# Design review: a nanobody against an Asgard DUF47 family protein

The target is a DUF47 family protein from the Asgard group, possibly one domain of a longer chain. The binder is a nanobody, a single antibody domain that reaches its target mainly through three loops, CDR1 to CDR3. Residues are numbered sequentially along each chain as shown.

Target sequence: MSRNEDLDLEEDITLLISKVLASIREQIQWVVAIESGPVAPEVDKMLAQFDERNDYHSIVLHQRVITNKTDGLNPRELQLFISSYDLIIRLLNKLGHRLGLVMLEDWINEHLNNLLESLDHAFQLVENIVDPTESCSASDALKDVMKVQHDSEHAHLKFLRKLYSVDRGARILTQAEAIDLTIMEAIDQTSRLAQRSLVLFKNSSNTV

Starting binder sequence: EVQLVESGGGLVQAGGSLRLSCVASGISFLDNSTAWYRQPPGNERDWVATIFNSITAEADSVKGRFTVSRDNAKNTLYLQMNSLEPEDTATYYCWDQKDKIWGQGTLVTVSS

Predicted starting complex, target first:
Amino acid sequence: MSRNEDLDLEEDITLLISKVLASIREQIQWVVAIESGPVAPEVDKMLAQFDERNDYHSIVLHQRVITNKTDGLNPRELQLFISSYDLIIRLLNKLGHRLGLVMLEDWINEHLNNLLESLDHAFQLVENIVDPTESCSASDALKDVMKVQHDSEHAHLKFLRKLYSVDRGARILTQAEAIDLTIMEAIDQTSRLAQRSLVLFKNSSNTV
Amino acid sequence: EVQLVESGGGLVQAGGSLRLSCVASGISFLDNSTAWYRQPPGNERDWVATIFNSITAEADSVKGRFTVSRDNAKNTLYLQMNSLEPEDTATYYCWDQKDKIWGQGTLVTVSS
Repeated sequence: MSRNEDLDLEEDITLLISKVLASIREQIQWVVAIESGPVAPEVDKMLAQFDERNDYHSIVLHQRVITNKTDGLNPRELQLFISSYDLIIRLLNKLGHRLGLVMLEDWINEHLNNLLESLDHAFQLVENIVDPTESCSASDALKDVMKVQHDSEHAHLKFLRKLYSVDRGARILTQAEAIDLTIMEAIDQTSRLAQRSLVLFKNSSNTV
Repeated sequence: EVQLVESGGGLVQAGGSLRLSCVASGISFLDNSTAWYRQPPGNERDWVATIFNSITAEADSVKGRFTVSRDNAKNTLYLQMNSLEPEDTATYYCWDQKDKIWGQGTLVTVSS
């Protein structure tokens, strides 16, 4: 773990969490970049590199929980936060392995790409909850994540109606639906991560 | 009009080093998955290395010897090749995942 071996265990916990979220978002952006591209052996190698970094970040955060060095954050809520983002990473790994296995129609790829961009946007809003800017309150960011979630559900239902309107064969149906459902679950889990982020930072000494 | 232009190939003795460059125009490498592939004489193209922003990966056959990197200001992708072996003889290609474009290739010949 050469590149992350020297992380400062005494760094401010909010900065560590921001680095972790930025790392996960980079992986989301990579999934967006490889959408509908060719399947290649580099996907496994790239995922291994993301896993190495994500595992190291999780170890660092767990160490802060175990040693009770959470800078005022509730250790139980931090543990739940870690578990929540870990699920998102597993879904991104599933997406990385699944994308490009079957050539799909352009309209299917467009739908899937739009959902992936929604996932990226939702995750950016989680980053804003953890590290608010002057232009976006944590409450506004949560509302926006919920809007992304609801709009994505609408798009998903329209997609299913069109996907099943014509017999396309099992390879296309299985691939398209598996990717769609995996992205939809990642968006749902990102919305839950947004809520956990709000709770995690609400329990600090400066809540509101 | 997106273009990828490789350079830096040539003849080198075993154990030597070369640095390949791939200059992009019409696109940005930032937030783009870009890669090096190679095609040995009479064979299919093989993946060599990929970079996406801060993450890189290399094929097992070149790990520890080849390093992929990029310079965002110059919009240039690099492949540093060290400890070259005759088996590394190939035409090396730059690949852009977003636009699905290959460069023209640059020939690397490693003699014993």

Nothing here was measured: the structures and the binding effects are all computational predictions.

In the starting model, the binder sits on two helical stretches of the target, Glu26 to Ile34 and Lys45 to Arg53, and on the loop between them. CDR2 does most of the work. Its Phe52 lies against the target's Glu26, Gln29, Trp30 and Ala33, while Ile55 covers Met46, Gln49, Phe50 and Arg53. Ser54 hydrogen-bonds to Glu26 and Arg53, and Ala57 rests on Lys45 and Met46. From the framework, Asp60 forms a salt bridge with the target's Lys45, and Tyr37 and Trp47 reach Glu42. CDR3 adds little beyond Gln97 against Ile34. Each design below changes several residues of the running best at once, so its outcome belongs to the set.

## 1. F52I and K100Q

This design pairs F52I in CDR2 with K100Q in CDR3. Predicted binding is much weakened relative to the running best, which stays as it is. Phe52 holds the target's Glu26, Gln29, Trp30 and Ala33, whereas Lys100 only grazes Ser36. With both changed, the model finds no placement it trusts, so no new contacts can be read. A likely reason is that isoleucine lacks the flat aromatic ring that phenylalanine offers Trp30.

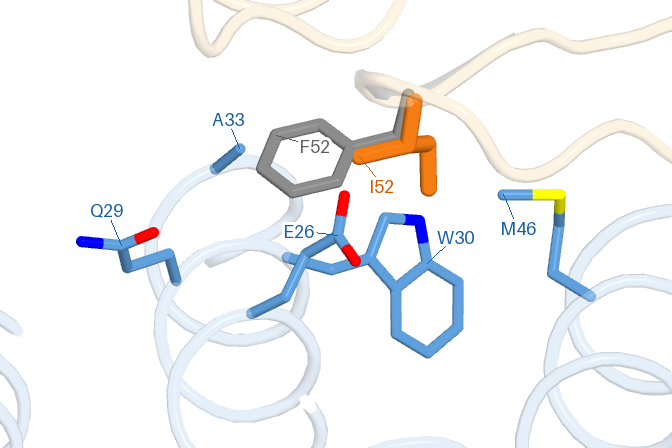
F52I laid onto the earlier design's pose, with the old side chain gray, the new one orange and the target's Glu26, Gln29, Trp30, Ala33 and Met46 blue. The close-ups each come from a single predicted structure, whose polar contacts are dashed; the text follows the consensus of the predictions, so the two can differ.

## 2. T50L and S54H

Both substitutions, T50L and S54H, fall in CDR2. The variant, set against the running best, is predicted to be a far weaker binder of the target, and it is not kept. Thr50 touches the target's Glu42 and Met46, and Ser54 hydrogen-bonds to Glu26 and Arg53, partly through its own backbone. The new model gives no reliable pose. Histidine is much bulkier than serine and may not fit where Ser54 sits, though T50L could equally be at fault.

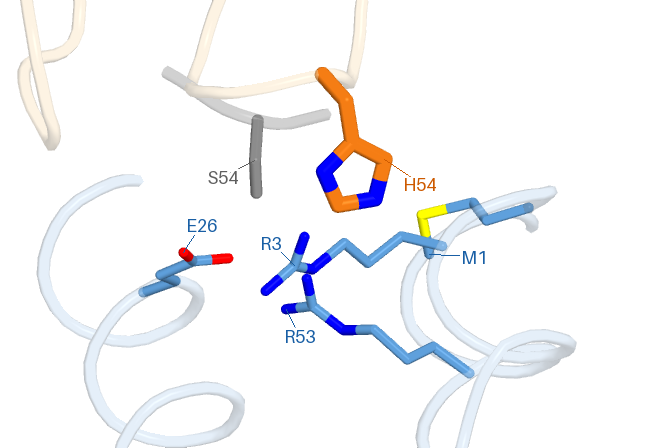
S54H beside the target's Met1, Arg3, Glu26 and Arg53.

## 3. S33Y and A57V

S33Y changes CDR1 and A57V changes CDR2. Together they are expected to improve binding, and both carry forward in the new running best. Ser33 only brushes the target's Trp30, Ala33 and Ile34. Tyr33 lies firmly against all three and hydrogen-bonds to Trp30 and Glu42. Val57 keeps Ala57's contacts with Lys45 and Met46. Nearby, Phe52 gains Met46 but gives up Ala33, Thr50 trades its packing on Met46 for a hydrogen bond to Glu42, Asn53 gains a hydrogen bond to Glu26, and Tyr37 loses its bond to Glu42. The gain probably owes something to tyrosine's large ring and polar hydroxyl, which suit a surface that mixes greasy and polar groups.

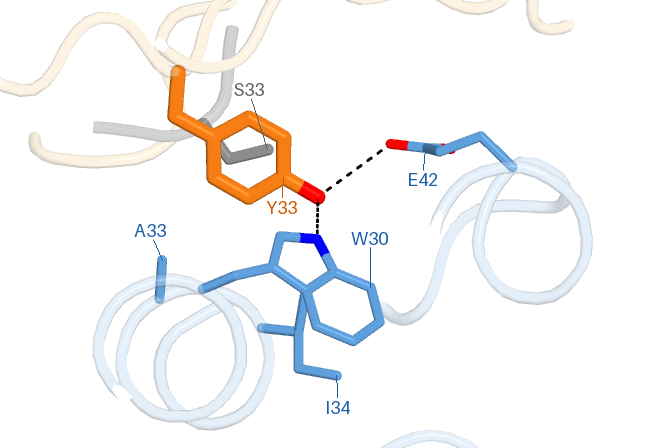
S33Y beside the target's Trp30, Ala33, Ile34 and Glu42.

## 4. I55Y, T56H and E58N

Three CDR2 substitutions come together here: I55Y, T56H and E58N. Predicted binding is weakened relative to the running best, which does not change. On paper the contacts grow. Ile55 covers the target's Met46, Gln49 and Phe50; Tyr55 keeps these, adds Glu26 and packs on and hydrogen-bonds to Arg53. His56 makes a backbone hydrogen bond to Gln49 where Thr56 has no steady contact, and residue 58 still only skims Lys45. Tyr33 loses its hydrogen bond to Trp30, but the contacts as a whole do not explain the drop.

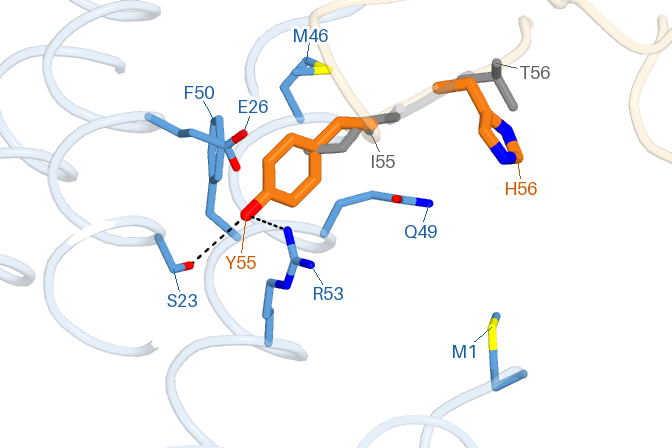
I55Y and T56H beside the target's Met1, Ser23, Glu26, Met46, Gln49, Phe50 and Arg53.

## 5. F52H and I55A

This design changes two CDR2 residues, F52H and I55A. The variant, set against the running best, is predicted to be a much weaker binder of the target, and it is dropped. Phe52 now covers the target's Glu26, Gln29, Trp30, Met46 and Phe50, and Ile55 covers Met46, Gln49 and Phe50. The model offers no dependable pose for the replacements. Histidine is more polar than phenylalanine and alanine is far smaller than isoleucine, so a loss of greasy surface is the likely cause.

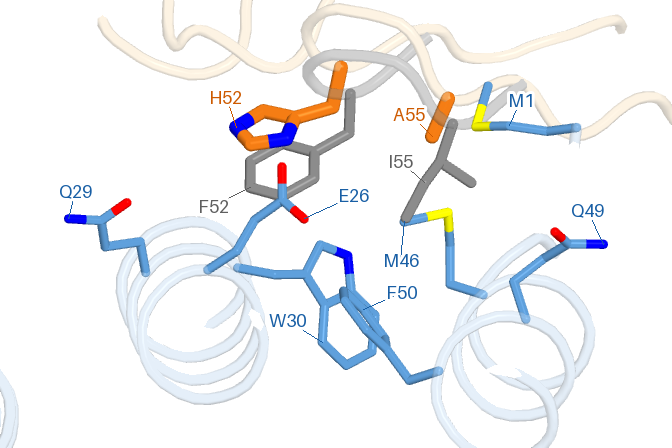
F52H and I55A laid onto the earlier design's pose, beside the target's Met1, Glu26, Gln29, Trp30, Met46, Gln49 and Phe50.

## 6. Y33V, N53T and V57Q

Y33V alters CDR1, while N53T and V57Q alter CDR2. The set is expected to weaken binding severely, and the running best stands. Three contacts are at stake: Tyr33 with the target's Trp30, Ala33, Ile34 and Glu42; Asn53, which packs on and hydrogen-bonds to Glu26; and Val57 on Lys45 and Met46. The variant has no pose worth reading. Valine has neither the ring nor the hydroxyl of tyrosine, which may contribute, but the three effects cannot be separated.

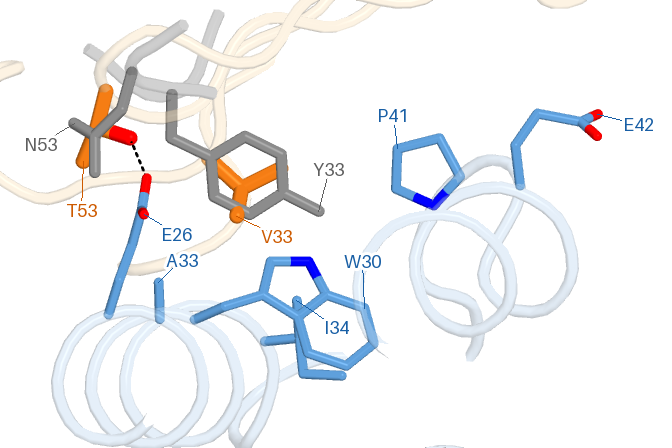
Y33V and N53T beside the target's Glu26, Trp30, Ala33, Ile34, Pro41 and Glu42.

## 7. F52V and V57D

F52V and V57D both lie in CDR2. Predicted binding is much weakened relative to the running best, and neither substitution is kept. Phe52 spans the target's Glu26, Gln29, Trp30, Met46 and Phe50, and Val57 sits on Lys45 and Met46. Again the model cannot place the variant with confidence. Valine is smaller than phenylalanine and not aromatic, so it probably leaves much of that surface uncovered. Asp57 could in principle attract Lys45, but no such contact can be claimed.

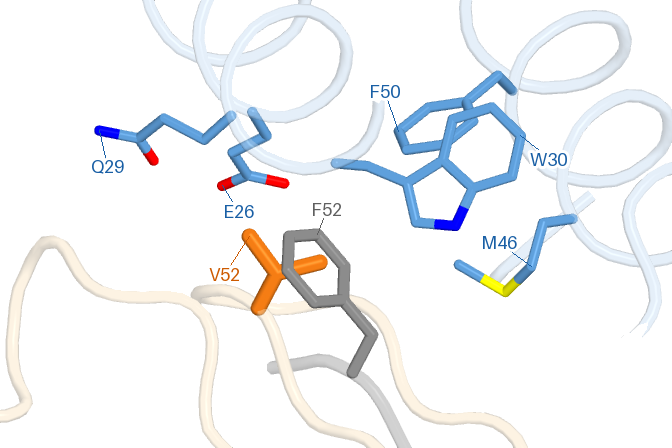
F52V beside the target's Glu26, Gln29, Trp30, Met46 and Phe50.

## 8. F52R and I55L

In CDR2, F52R comes with I55L. The variant, set against the running best, is predicted to be a far weaker binder of the target, so the running best is retained. Both original residues face the target's Met46 and Phe50, with Phe52 also on Glu26, Gln29 and Trp30, and Ile55 also on Gln49. No trustworthy pose emerges. Arginine might seem a partner for Glu26, yet placing a charge among Trp30, Met46 and Phe50 is probably costly.

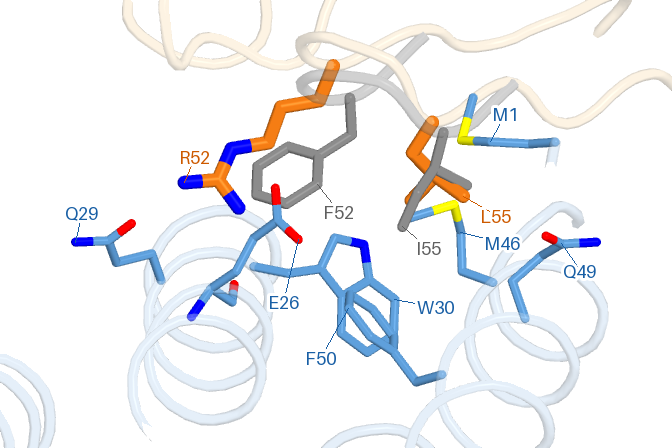
I55L and F52R laid onto the earlier design's pose, beside the target's Met1, Glu26, Gln29, Trp30, Met46, Gln49 and Phe50.

## 9. T56A and K100H

T56A is in CDR2 and K100H in CDR3. Together they are expected to weaken binding, and the running best is unchanged. Residue 56 has no steady target contact before or after. Lys100 grazes the target's Ser36, and His100 grazes Ser36 and Gly37. Elsewhere Ser54 gains hydrogen bonds to Glu26 and Arg53, while Tyr33 loses its bond to Trp30, Asn53 its bond to Glu26, and Phe52 its packing on Met46. With gains and losses this mixed, the contacts do not settle the cause.

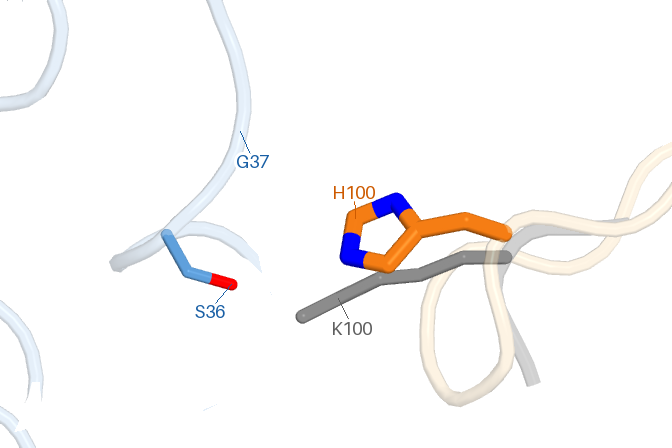
K100H beside the target's Ser36 and Gly37.

## 10. N53F, S54D and I55L

Three neighbours in CDR2 change: N53F, S54D and I55L. Predicted binding is about unchanged relative to the running best, which is kept. Phe53 still packs on the target's Glu26 but loses Asn53's hydrogen bond to it. Asp54 places a negative charge near the negative Glu26, where Ser54 has no steady contact. Leu55 holds Met46 and Phe50 but lets go of Gln49, and Tyr33 loses its bond to Trp30. The extra greasy surface of Phe53 may offset some of these losses.

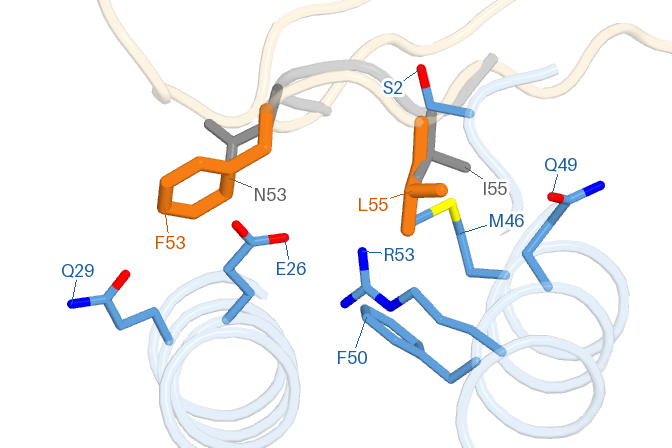
I55L and N53F beside the target's Ser2, Glu26, Gln29, Met46, Gln49, Phe50 and Arg53.

## 11. Q97Y and K98N

Two adjacent CDR3 residues change, Q97Y and K98N. The variant, set against the running best, is predicted to be a stronger binder of the target, and both substitutions carry forward. Gln97 hydrogen-bonds to the backbone of the target's Ala33. Tyr97 instead packs on Ala40 and hydrogen-bonds to Glu42, bringing CDR3 onto the target's loop. Asn98 lightly touches Ala33, where Lys98 has no steady contact, and Tyr33 now also packs on Met46. Tyrosine's pairing of a ring with a hydroxyl plausibly suits a spot with both alanine and glutamate.

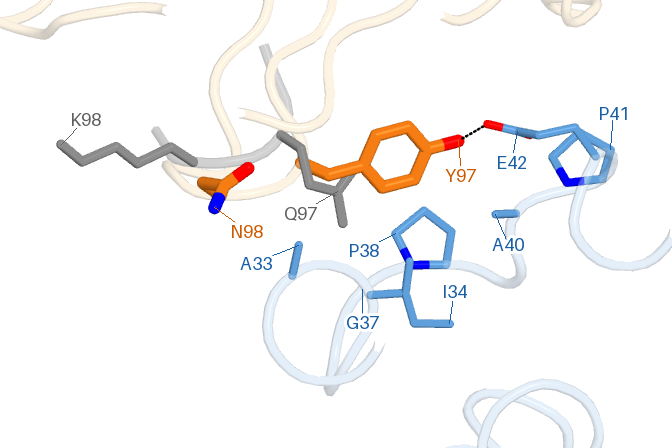
Q97Y and K98N beside the target's Ala33, Ile34, Gly37, Pro38, Ala40, Pro41 and Glu42.

## 12. Y33G, E58D and Y97R

This design combines Y33G in CDR1, E58D in CDR2 and Y97R in CDR3. It is expected to weaken binding greatly, and the running best holds. Tyr33 touches the target's Trp30, Ala33, Ile34, Glu42 and Met46; Gly33 keeps no steady contact. Arg97 leaves Ala40 for Ala33 and Ile34 and forms a salt bridge with Glu42, and Asp58 makes a backbone hydrogen bond to Lys45. Phe52 also loses Phe50. Glycine has no side chain to replace what tyrosine covers, and the new charged contact apparently does not make up for it.

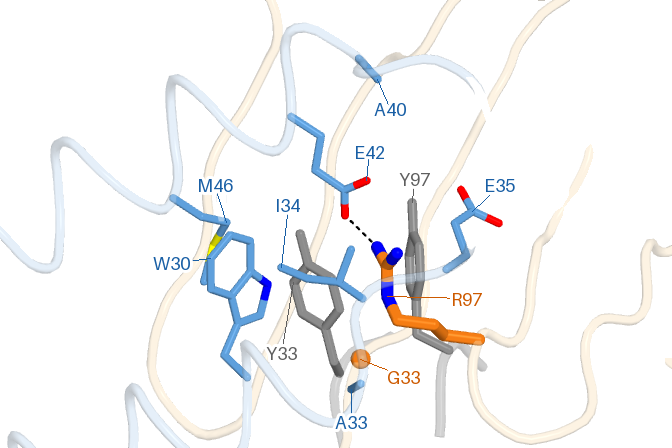
Y97R and Y33G beside the target's Trp30, Ala33, Ile34, Glu35, Ala40, Glu42 and Met46.

## 13. Y33I and I55A

Y33I falls in CDR1 and I55A in CDR2. Predicted binding is much weakened relative to the running best, which is retained. Tyr33 packs on five target residues, from Trp30 to Met46, and hydrogen-bonds to Trp30 and Glu42. Ile55 covers Met46, Gln49 and Phe50. The variant yields no pose firm enough to interpret. Isoleucine cannot form tyrosine's side-chain hydrogen bonds, and alanine covers less surface than isoleucine; either or both may matter.

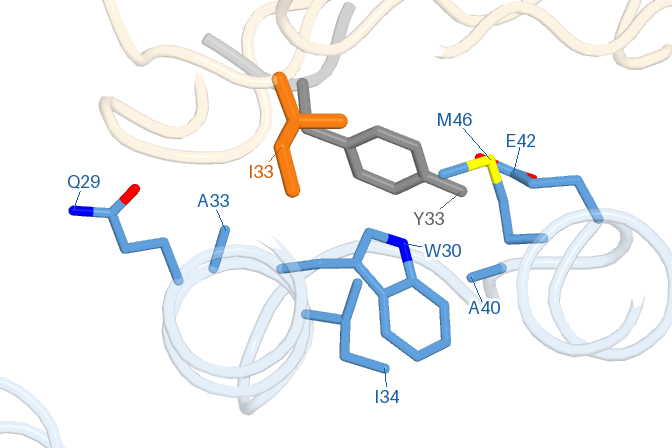
Y33I beside the target's Gln29, Trp30, Ala33, Ile34, Ala40, Glu42 and Met46.

## 14. Y33H and Y97V

Here Y33H in CDR1 meets Y97V in CDR3. The variant, set against the running best, is predicted to be a weaker binder of the target and is set aside. His33 keeps the hydrogen bond to the target's Glu42 and the packing on Ala33, but loses Trp30, Ile34 and Met46. Val97 merely grazes Ala33, giving up Ala40 and Glu42, and Val57 loses Glu42. Both newcomers are smaller than tyrosine, which fits the thinner contact.

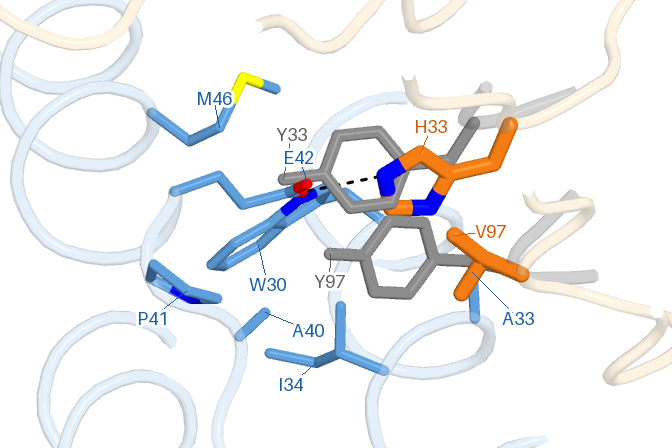
Y33H and Y97V beside the target's Trp30, Ala33, Ile34, Ala40, Pro41, Glu42 and Met46.

## 15. V57I and Y97N

V57I changes CDR2 and Y97N changes CDR3. The pair is expected to weaken binding by a wide margin, and the running best remains. Ile57 keeps Val57's contacts with the target's Glu42, Lys45 and Met46 and adds Gln49. Asn97 gives up Ala40 and Glu42 for a hydrogen bond to the backbone of Ala33. Tyr33 also loses Met46, and Phe52 loses Phe50. The missing ring at position 97 is a plausible contributor, though the contacts hardly account for so large a drop.

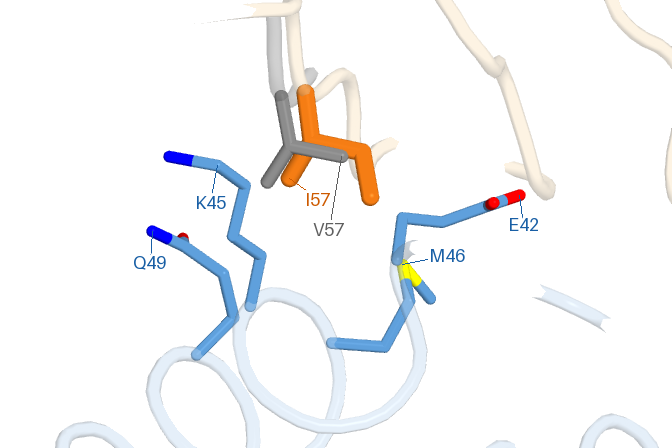
V57I beside the target's Glu42, Lys45, Met46 and Gln49.

## 16. Y33S and N53R

Y33S, in CDR1, is joined by N53R in CDR2. Predicted binding is roughly unchanged relative to the running best, which is kept. Ser33 only skims the target's Trp30 and Ala33, so most of Tyr33's contact goes. Arg53, however, packs on Glu26, forms a salt bridge with it and hydrogen-bonds to Gln29. Tyr97 also packs on Glu42, and Asn98 on Ala33. The attraction between Arg53 and Glu26 may compensate for the lost tyrosine.

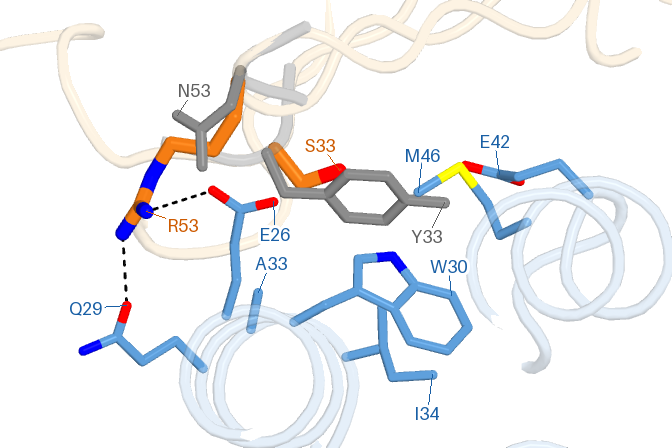
Y33S and N53R beside the target's Glu26, Gln29, Trp30, Ala33, Ile34, Glu42 and Met46.

## 17. D31T, N53Y and E58Y

D31T lies in CDR1, with N53Y and E58Y in CDR2. The variant, set against the running best, is predicted to be a stronger binder of the target, and all three substitutions are adopted. Tyr53 still packs on the target's Glu26 and exchanges Asn53's hydrogen bond to Glu26 for one to Gln29. Thr31, like Asp31, makes no steady contact, and Tyr58 skims Lys45 much as Glu58 does. Tyr53, with its larger side chain and polar hydroxyl, is the clearest candidate for the gain, but the other two cannot be excluded.

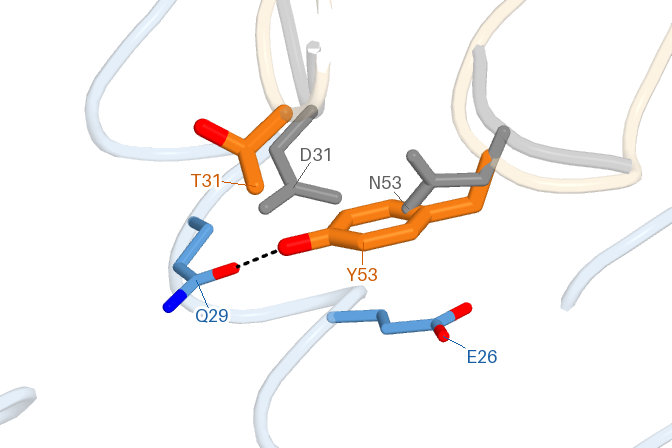
N53Y and D31T beside the target's Glu26 and Gln29.

## The best design and what this target wants

The last design is the overall best, and its predicted gain over the start is large. It carries D31T, S33Y, N53Y, A57V, E58Y, Q97Y and K98N.

Final binder sequence: EVQLVESGGGLVQAGGSLRLSCVASGISFLTNYTAWYRQPPGNERDWVATIFYSITVYADSVKGRFTVSRDNAKNTLYLQMNSLEPEDTATYYCWDYNDKIWGQGTLVTVSS

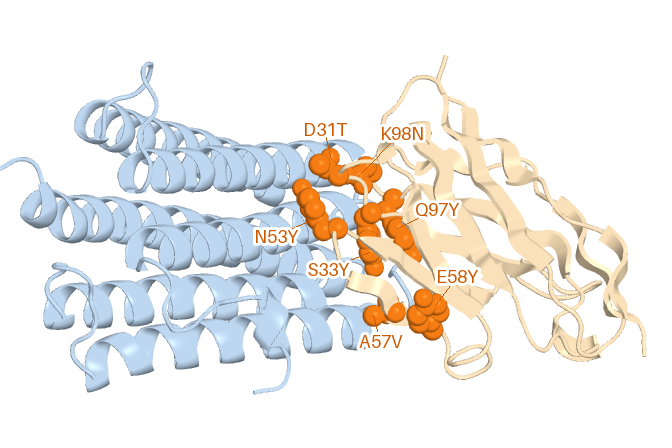
The whole final complex, with the target pale blue, the binder pale orange and the side chains that differ from the start shown as orange spheres.

The predictions favor a greasy CDR2 core framed by tyrosines. Position 52 is the firmest lesson: phenylalanine spans the target's Glu26, Gln29, Trp30, Met46 and Phe50, and every design that replaces it, with isoleucine, valine, histidine or arginine, falls far behind, though always with a partner change. Position 55 favors a branched greasy residue against Met46, Gln49 and Phe50. Alanine appears only in large losses and tyrosine in a loss, while leucine is tolerated in one design.

Position 57 favors valine on Lys45 and Met46; glutamine and aspartate appear only in large losses, and isoleucine remains unresolved. Positions 33 and 97 favor tyrosine, which meets both greasy residues and Glu42. Position 33 is not absolute, since serine holds level when Arg53 is present. Position 53 favors a side chain that reaches Glu26 and Gln29: tyrosine is in the best design, and arginine is worth remembering. Keeping Asp60 opposite Lys45 also makes sense, although that salt bridge is never varied.

What to avoid, on these predictions, is shrinking or charging position 52, trimming position 55 to alanine, and giving up both tyrosines at 33 and 97 together. Extra contacts alone are a poor guide, as the Tyr55 design shows. Single substitutions would be the most useful next step, because no change here was judged alone.